# Side-chain swaps in a minibinder for a short chain dehydrogenase

Target, a bacterial short chain dehydrogenase: MRLANKVCTITGVGSGIGRATAVQFARNGATVVAIDHNTAELEKTCHLIEQAGGICQAIAADVSCEAEVEKAIAQAVETFGRLDVLHNNAGISILKLATEMTEEEFDRLLGVNLKGVFFGCKHAIPQMLRQGGGTIVNTASELALVAQPFYAAYCATKGGVIHKSRVELT

Starting binder, 81 residues: SRTYLLIITVDGENRTATVRQIDLDDPEPDPDNIVTYPIEEFKILIDRILNPDDVELEAVGDILIVTFIPDDGSSVAFIFN

In silico complex, binder last:
């Protein structure tokens, strides 16, 4: 099994691709740490993993809340002793014109889709360093989490190519 | 809408983070889209993304552009569809 002896954490497992991915991790031999804010849907996913003969830990968390992400990662490490894969899959869609989006909807979109990913990175990396390494996978839908690791002024010293993440308006 | 994967590989021995972006509609590797950072520099990047100094919002058609303006006068833009 490709993921035998791996501890794989995934967010947004309450439906859709996240649920299917969590089950597929278990079928490939992973221990799955399943994270979703919707407790009922989270438990359905863990039930499917157990029916497939997998090991699952269910952790309810809102990925837009840093304290909850930190606790979820700490709990997973306390239970299984390692964190080999973090899949930041949680996301929401708001299907409306940008001019019609409320401040609350916008803050929620950023909180889940952007900040939640980087909260995951921030709190998983220390554990991955202690154990010798790990992999973080982030699902984005035209979310230009363009890993422009340097701002425009700083990136100019690195040869310029990364600066093209800034959108030219026409 | 296109879907991307942002893959971060943490190397504990060399203390690096290697970042690769994969376009699921065109997954051919592009060496210019693979960047390796010392882990200390990568942590600073995360902190700046999480704690931006200012945010500008602009709509262009059905595209929402969110621009973070850090205090060093540069900017980082994110595009939502």
């Amino acid at each position: 099994m490709r993921l035998a002896n791996k501890v794989c954490t995934i967010t947004g497992v309450g439906s859709g691709i996240g649920r299917a991915t969590a089950v597929q991790f278990a079928r490939n031999g992973a221990t799955v740490v399943a994270i979703d804010h919707n407790t009922a849907e989270l438990e359905k996913t863990c039930h499917l993993i157990e029916q497939a003969g997998g090991i699952c830990q269910a952790i309810a968390a809102d990925v837009s809340c840093e304290a909850e992400v930190e606790k979820a990662i700490a709990q997973a490490v306390e239970t299984f002793g390692r964190l080999d894969v973090l899949h930041n899959n949680a996301g929401i869609s708001i299907l409306k014109l940008a001019t019609e989006m409320t401040e609350e909807e916008f803050d929620r979109l950023l909180g889940v889709n952007l900040k939640g990913v980087f909260f995951g990175c921030k709190h998983a990396i220390p554990q991955m360093l202690r154990q010798g390494g790990g992999t973080i996978v982030n699902t984005a839908s035209e979310l230009a989490l363009v890993a422009q690791p340097f701002y425009a002024a700083y990136c100019a010293t690195k040869g310029g190519v990364i600066h093209k993440s800034r959108v030219e308006l026409t | 809408s296109r879907t991307y994967l942002l893959i971060i590989t943490v190397d504990g021995e060399n203390r690096t983070a290697t970042v690769r972006q994969i376009d699921l509609d065109d997954p051919e590797p592009d060496p210019d889209n693979i960047v390796t950072y010392p882990i200390e520099e990568f942590k600073i990047l995360i902190d700046r993304i999480l704690n931006p100094d200012d945010v500008e919002l602009e709509a262009v058609g059905d595209i929402l552009i969110v621009t973070f303006i850090p205090d060093d006068g540069s900017s980082v833009a994110f595009i939502f569809n």

The site combines a target strand with nonpolar helical surfaces. The binder's first strand pairs with the target backbone from Gly132 to Ala140, its helix lies against target Phe118 and Ile125, and its later strands cover target Phe106 and Leu114.

All structures and binding outcomes here are predictions from modeled interfaces, not measurements. Every swap is made in the binder, and each design is built on and compared with the incumbent, the best so far.

## Leucine 5 to glutamate, leucine 6 to lysine, glutamate 58 to tryptophan

Problem: Are these swaps predicted to be deleterious to binding?

Solution: Yes, severely. Leu5 originally touches target Val137, while Leu6 hydrogen-bonds to target Asn138 and meets Leu145. Glu58 has no steady partner. The variant finds no reliable pose, leaving the cause unclear.

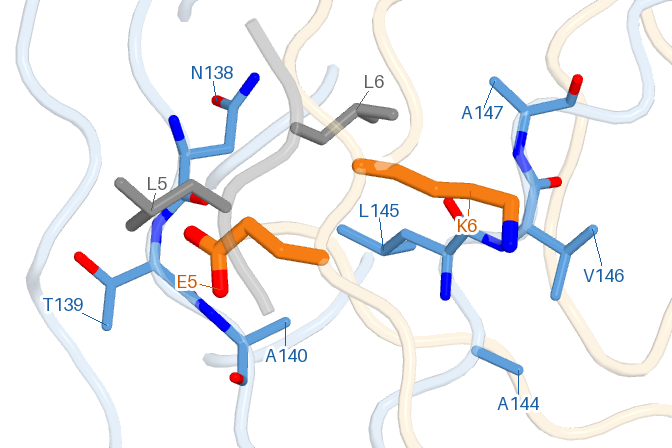
Lys6 and Glu5, overlaid on the earlier pose near target Asn138 and Leu145, with old side chains gray, new ones orange and the target blue. Each close-up shows one of several predicted models, with close polar atoms joined by dashes; the text counts only contacts that most of the models share.

## Serine 1 to glutamine, leucine 6 to glutamine, glutamate 58 to phenylalanine

Problem: Does this variant retain less predicted affinity?

Solution: Yes, far less. No dependable complex emerges. Ser1 only grazes the target, so disturbing Leu6 in the paired strand is plausible, though position 58 also changes in both designs so far.

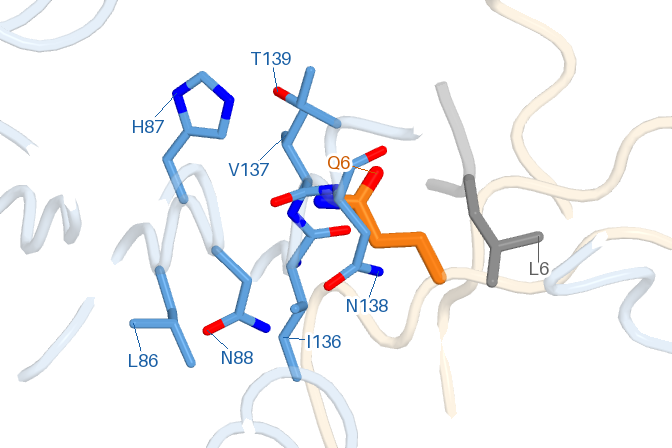
Gln6, overlaid on the earlier pose near target Ile136 and Asn138.

## Arginine 15 to alanine, phenylalanine 68 to tryptophan, asparagine 81 to threonine

Problem: Is binding predicted to strengthen or weaken?

Solution: To weaken greatly, with no settled pose. Arg15 and Asn81 are peripheral, whereas Phe68 rests on target Leu114, where a larger ring may fit poorly.

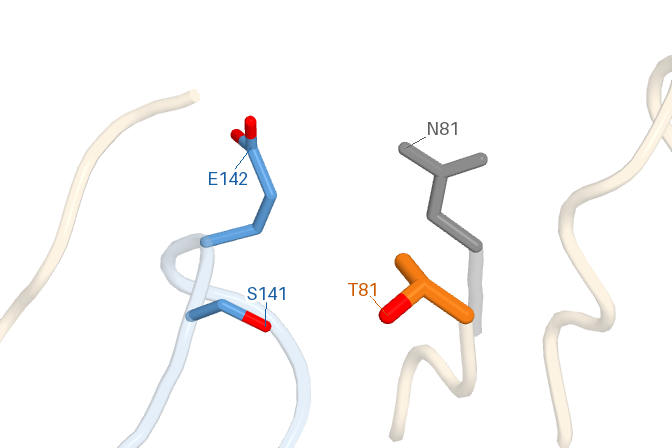
Thr81 near target Ser141 and Glu142.

## Arginine 2 to valine, glutamate 13 to arginine, leucine 50 to isoleucine

Problem: Would you keep or drop this variant?

Solution: Either way; predicted binding hardly shifts, so the incumbent stays. In an altered pose, Ile50 preserves leucine's contacts with target Phe118 and Phe119 and adds Lys122. Val2 reaches target Ile17 and Thr139, while position 13 remains marginal.

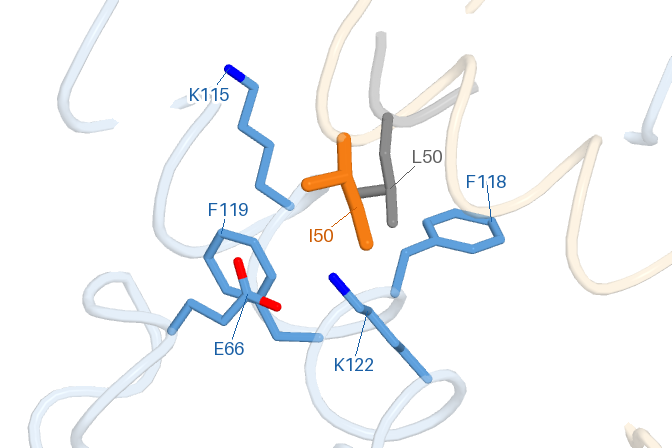
Ile50 near target Lys115, Phe118, Phe119 and Lys122.

## Threonine 18 to isoleucine

Problem: Is this variant predicted to bind worse?

Solution: No, about equally, and the incumbent stays. The pose moves, but neither side chain steadily touches the target, which probably explains the tie.

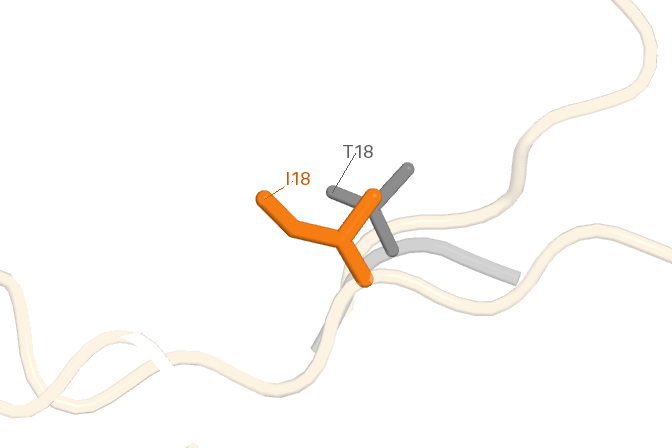
Ile18, with no target residue close enough to draw.

## Leucine 6 to valine, isoleucine 7 to threonine, arginine 48 to tyrosine

Problem: Are these swaps deleterious to modeled binding?

Solution: Yes, strongly, and the pose becomes uncertain. Arg48 has no steady contact, but two swaps fall in the pairing strand. Shortening Leu6 and making Ile7 polar beside target Ile136 might unsettle it.

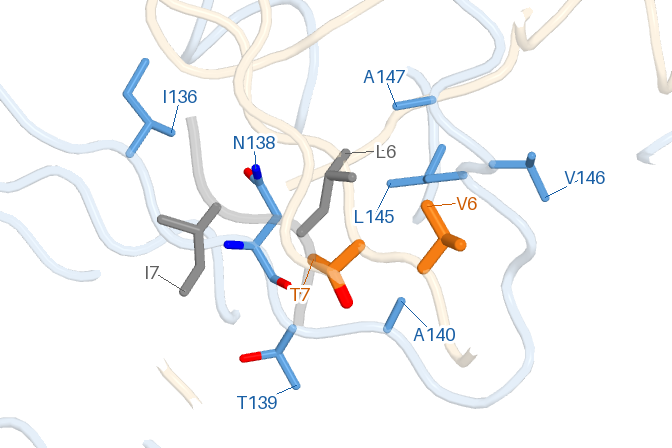
Val6 and Thr7, overlaid on the earlier pose near target Ile136 and Asn138.

## Glycine 12 to isoleucine, valine 19 to methionine

Problem: Does this variant retain less computed affinity?

Solution: Yes, much less, with no trustworthy pose. Val19 lacks a steady partner, but Gly12 hydrogen-bonds to the backbone of target Gly132. That loop may need backbone angles that glycine adopts most easily.

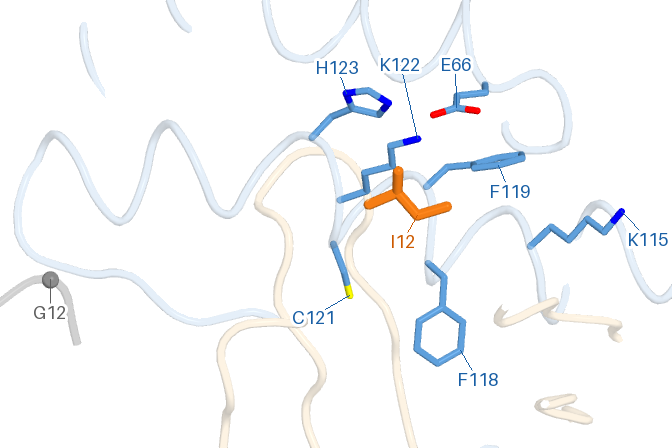
Ile12, overlaid on the earlier pose, with target Phe118 and Lys122 drawn.

## Valine 10 to glutamate, isoleucine 79 to alanine

Problem: Is binding predicted to strengthen or weaken?

Solution: To weaken sharply, leaving no credible pose. Val10 sits against target Met128 and Leu129, a greasy patch likely to disfavor charge. Trimming Ile79 could also cost its packing on target Ala144.

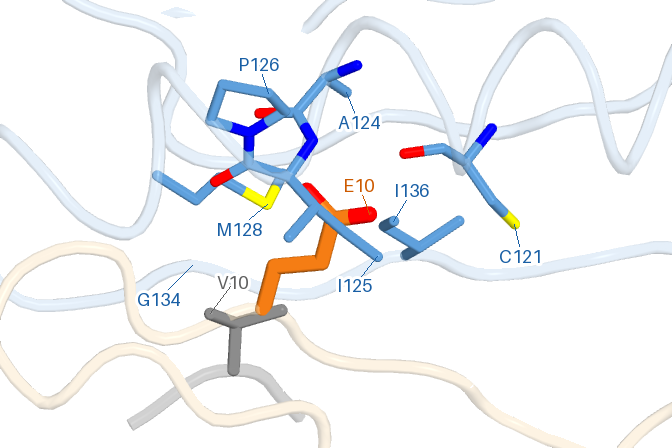
Glu10, overlaid on the earlier pose near target Ile125 and Met128.

## Leucine 5 to glutamate, isoleucine 8 to valine, proline 70 to phenylalanine

Problem: Would you keep or drop this variant?

Solution: Keep it; predicted binding improves, and it becomes the incumbent. The pose shifts, Val8 preserves the backbone pairing with target Ile136, and Glu5 only brushes target Val137, where leucine packed. Neither residue at position 70 holds a contact. These contacts do not explain the gain, but Glu5 is evidently tolerable.

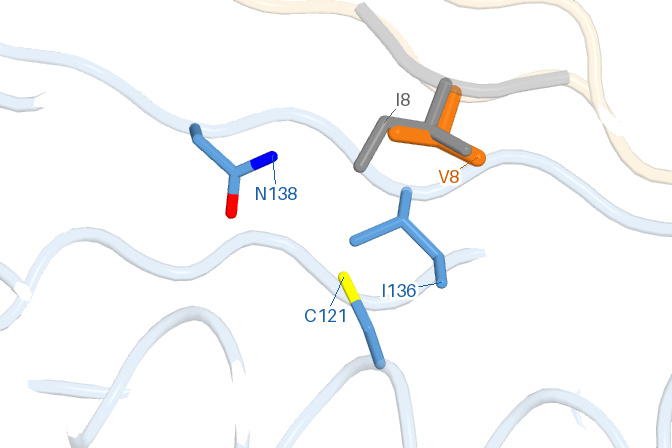
Val8 near target Cys121, Ile136 and Asn138.

## Glycine 12 to leucine, valine 60 to isoleucine, valine 76 to leucine

Problem: Is this variant predicted to bind worse?

Solution: Yes, far worse, without a reliable pose. Both valine swaps are conservative and involve no steady contact, so suspicion again falls on replacing Gly12 opposite target Gly132.

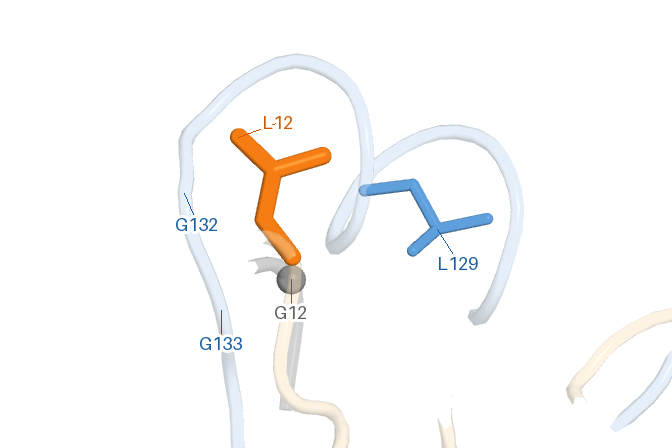
Leu12 near target Leu129, Gly132 and Gly133.

## Leucine 6 to isoleucine

Problem: Is this swap predicted to be deleterious?

Solution: No, it is neutral, and the incumbent stays. Ile6 keeps the hydrogen bonds to target Asn138 and adds packing on Val146 and Ala147 as the pose shifts. Extra contacts alone need not improve a design.

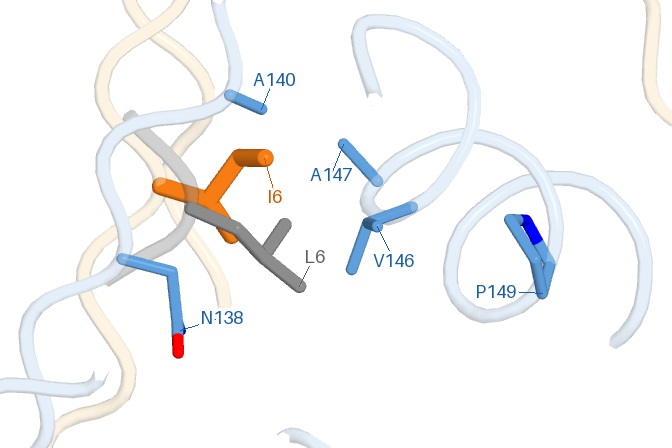
Ile6 near target Asn138, Val146 and Ala147.

## Glutamine 21 to histidine, glutamate 58 to tryptophan, phenylalanine 68 to tyrosine

Problem: Does this variant retain less predicted affinity?

Solution: Yes, far less, and no firm pose remains. His21 may lose glutamine's hydrogen bond to the backbone of target Ala147, and Tyr68 could bury a hydroxyl against target Leu114. The bulky Trp58 is also a suspect.

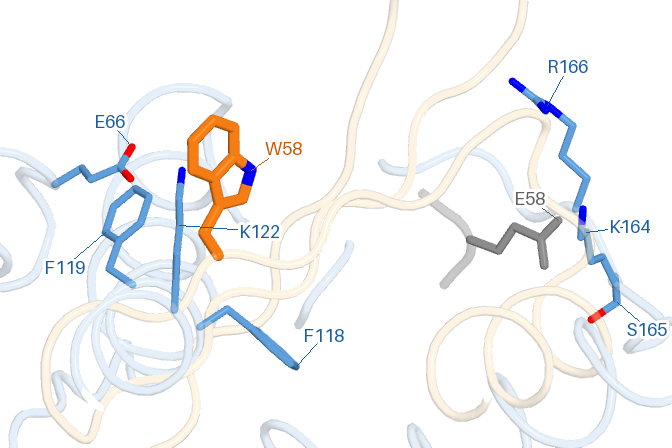
Trp58, overlaid on the earlier pose, with target Phe118, Lys122 and Arg166 drawn.

## Valine 8 to isoleucine, leucine 50 to tryptophan, serine 75 to tryptophan

Problem: Is binding predicted to strengthen or weaken?

Solution: To weaken greatly. Trp50 trades target Phe119 for Leu114, Trp75 newly skims target Ala152 and Ser165, and Ile8 keeps its backbone pairing. The added bulk may force the accompanying change of pose.

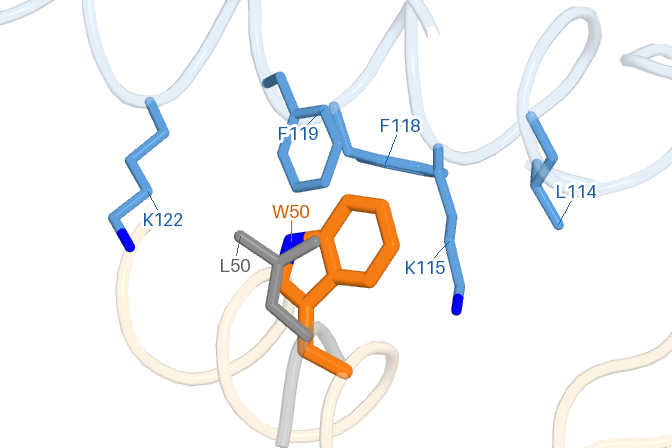
Trp50 near target Leu114, Lys115, Phe118 and Phe119.

## Glycine 12 to aspartate, glutamine 21 to phenylalanine, isoleucine 69 to leucine

Problem: Would you keep or drop this variant?

Solution: Drop it; modeled binding suffers badly. In a shifted pose, Asp12 and Phe21 pack against the target but lose the hydrogen bonds to its Gly132 and Ala147, respectively. Packing apparently fails to compensate. Position 69 remains without a steady contact.

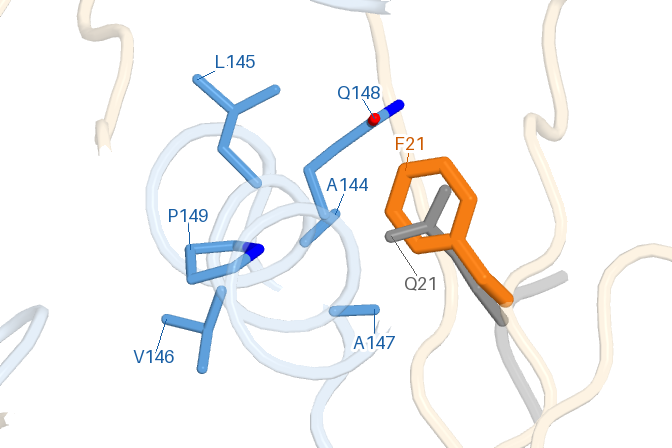
Phe21 near target Ala147 and Gln148.

## Leucine 6 to glutamate

Problem: Is this variant predicted to bind worse?

Solution: No, better, and it becomes the incumbent. Glu6 keeps leucine's pairing with target Asn138, packs along Gln148 to Phe150, and hydrogen-bonds to the backbone of Phe150 and Tyr151. Its carboxylate probably accepts bonds from backbone NH groups, as nonpolar side chains cannot. The pose adjusts, bringing binder Val8 onto target Phe150.

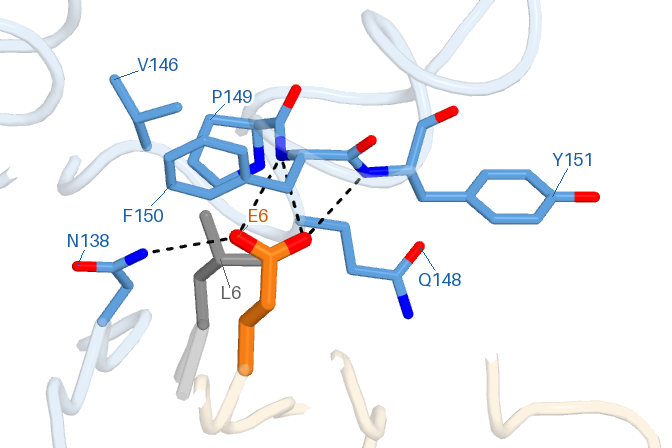
Glu6 near target Asn138, Phe150 and Tyr151.

## Isoleucine 63 to valine, leucine 64 to lysine

Problem: Are these swaps deleterious to computed binding?

Solution: No, they are neutral, and the incumbent stays. Position 63 remains marginal. Lys64 keeps target Ala98 and exchanges Phe106 for Met101, its long carbon chain perhaps standing in for leucine.

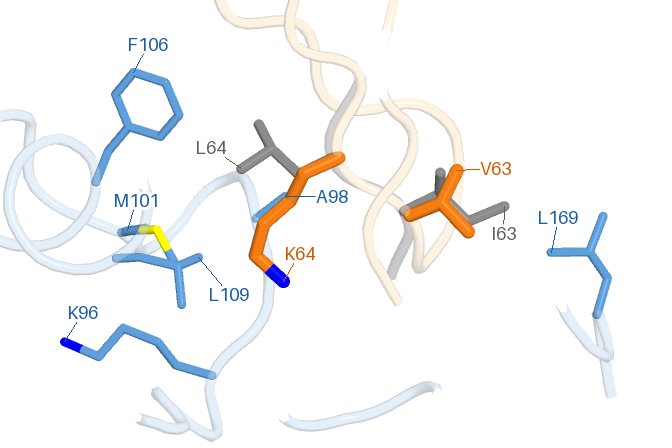
Lys64 and Val63 near target Ala98, Met101 and Phe106.

## Valine 8 to isoleucine, tyrosine 37 to asparagine, phenylalanine 80 to valine

Problem: Does this variant retain less predicted affinity?

Solution: Yes, less. Asn37 only grazes target Tyr154, where tyrosine packed, and Val80 exchanges target Leu109, Val167 and Leu169 for Leu143. Ile8 adds packing on target Ile136, but binder Glu6 loses its hold on target Phe150. Shrinking two aromatics or weakening that anchor could be responsible.

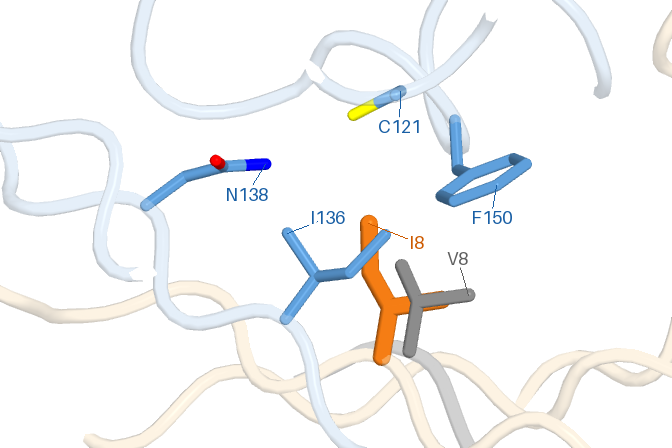
Ile8 near target Ile136, Asn138 and Phe150.

## Leucine 57 to lysine, aspartate 62 to tyrosine

Problem: Is binding predicted to strengthen or weaken?

Solution: To strengthen, and both swaps carry forward. Lys57 still packs on target Phe106 and adds a salt bridge to Glu103. Tyr62 lies against target Lys96 and Leu97, where aspartate made only slight contact, and binder Gly61 gains a backbone bond to target Ala98. Either swap, or both, may supply the gain.

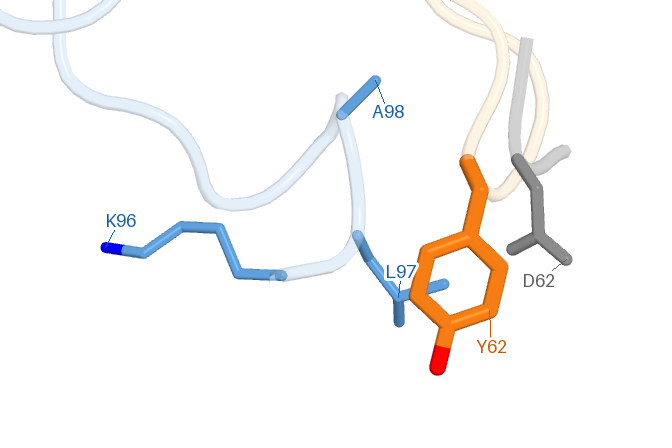
Tyr62 near target Lys96, Leu97 and Ala98.

## The final design

The best design overall carries Glu5, Glu6, Val8, Lys57, Tyr62 and Phe70. It is predicted to bind far better than the start, through a confidently modeled interface.

Final sequence: SRTYEEIVTVDGENRTATVRQIDLDDPEPDPDNIVTYPIEEFKILIDRILNPDDVEKEAVGYILIVTFIFDDGSSVAFIFN

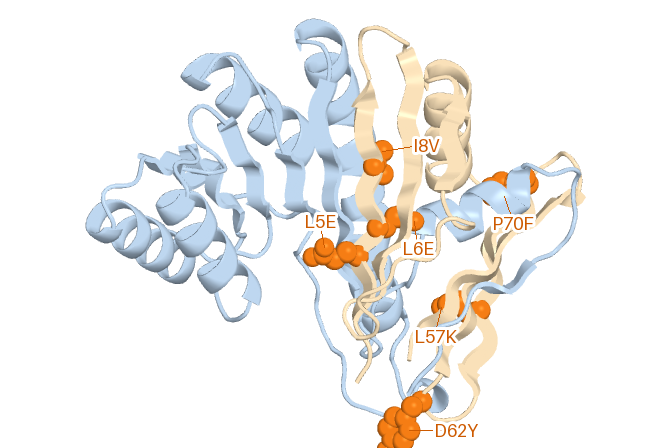
The final complex, with the target pale blue, the binder pale orange and the changed side chains as orange spheres.

## What this target wants

The predictions favor continuous backbone pairing of binder positions 4, 6, 8, 10 and 12 with target Ala140 through Gly132. Glutamate at 6, reaching the backbone of target Phe150 and Tyr151, is the only improvement shown by a swap on its own.

They also favor nonpolar packing: binder Val10 on target Met128 and Leu129, leucine or isoleucine at 50 on target Phe118 and Phe119, and binder Phe68 and Phe80 around target Leu110. Binder Tyr37 suits target Tyr154. At the edge, Lys57 and Tyr62 together complement target Glu103, Lys96 and Leu97.

The predictions discourage replacing Gly12 or Gln21, charging position 10, enlarging 8, 50 or 68, placing aromatics at 58, and shrinking 37 or 80. Each warning rests on combined swaps, so none is established individually.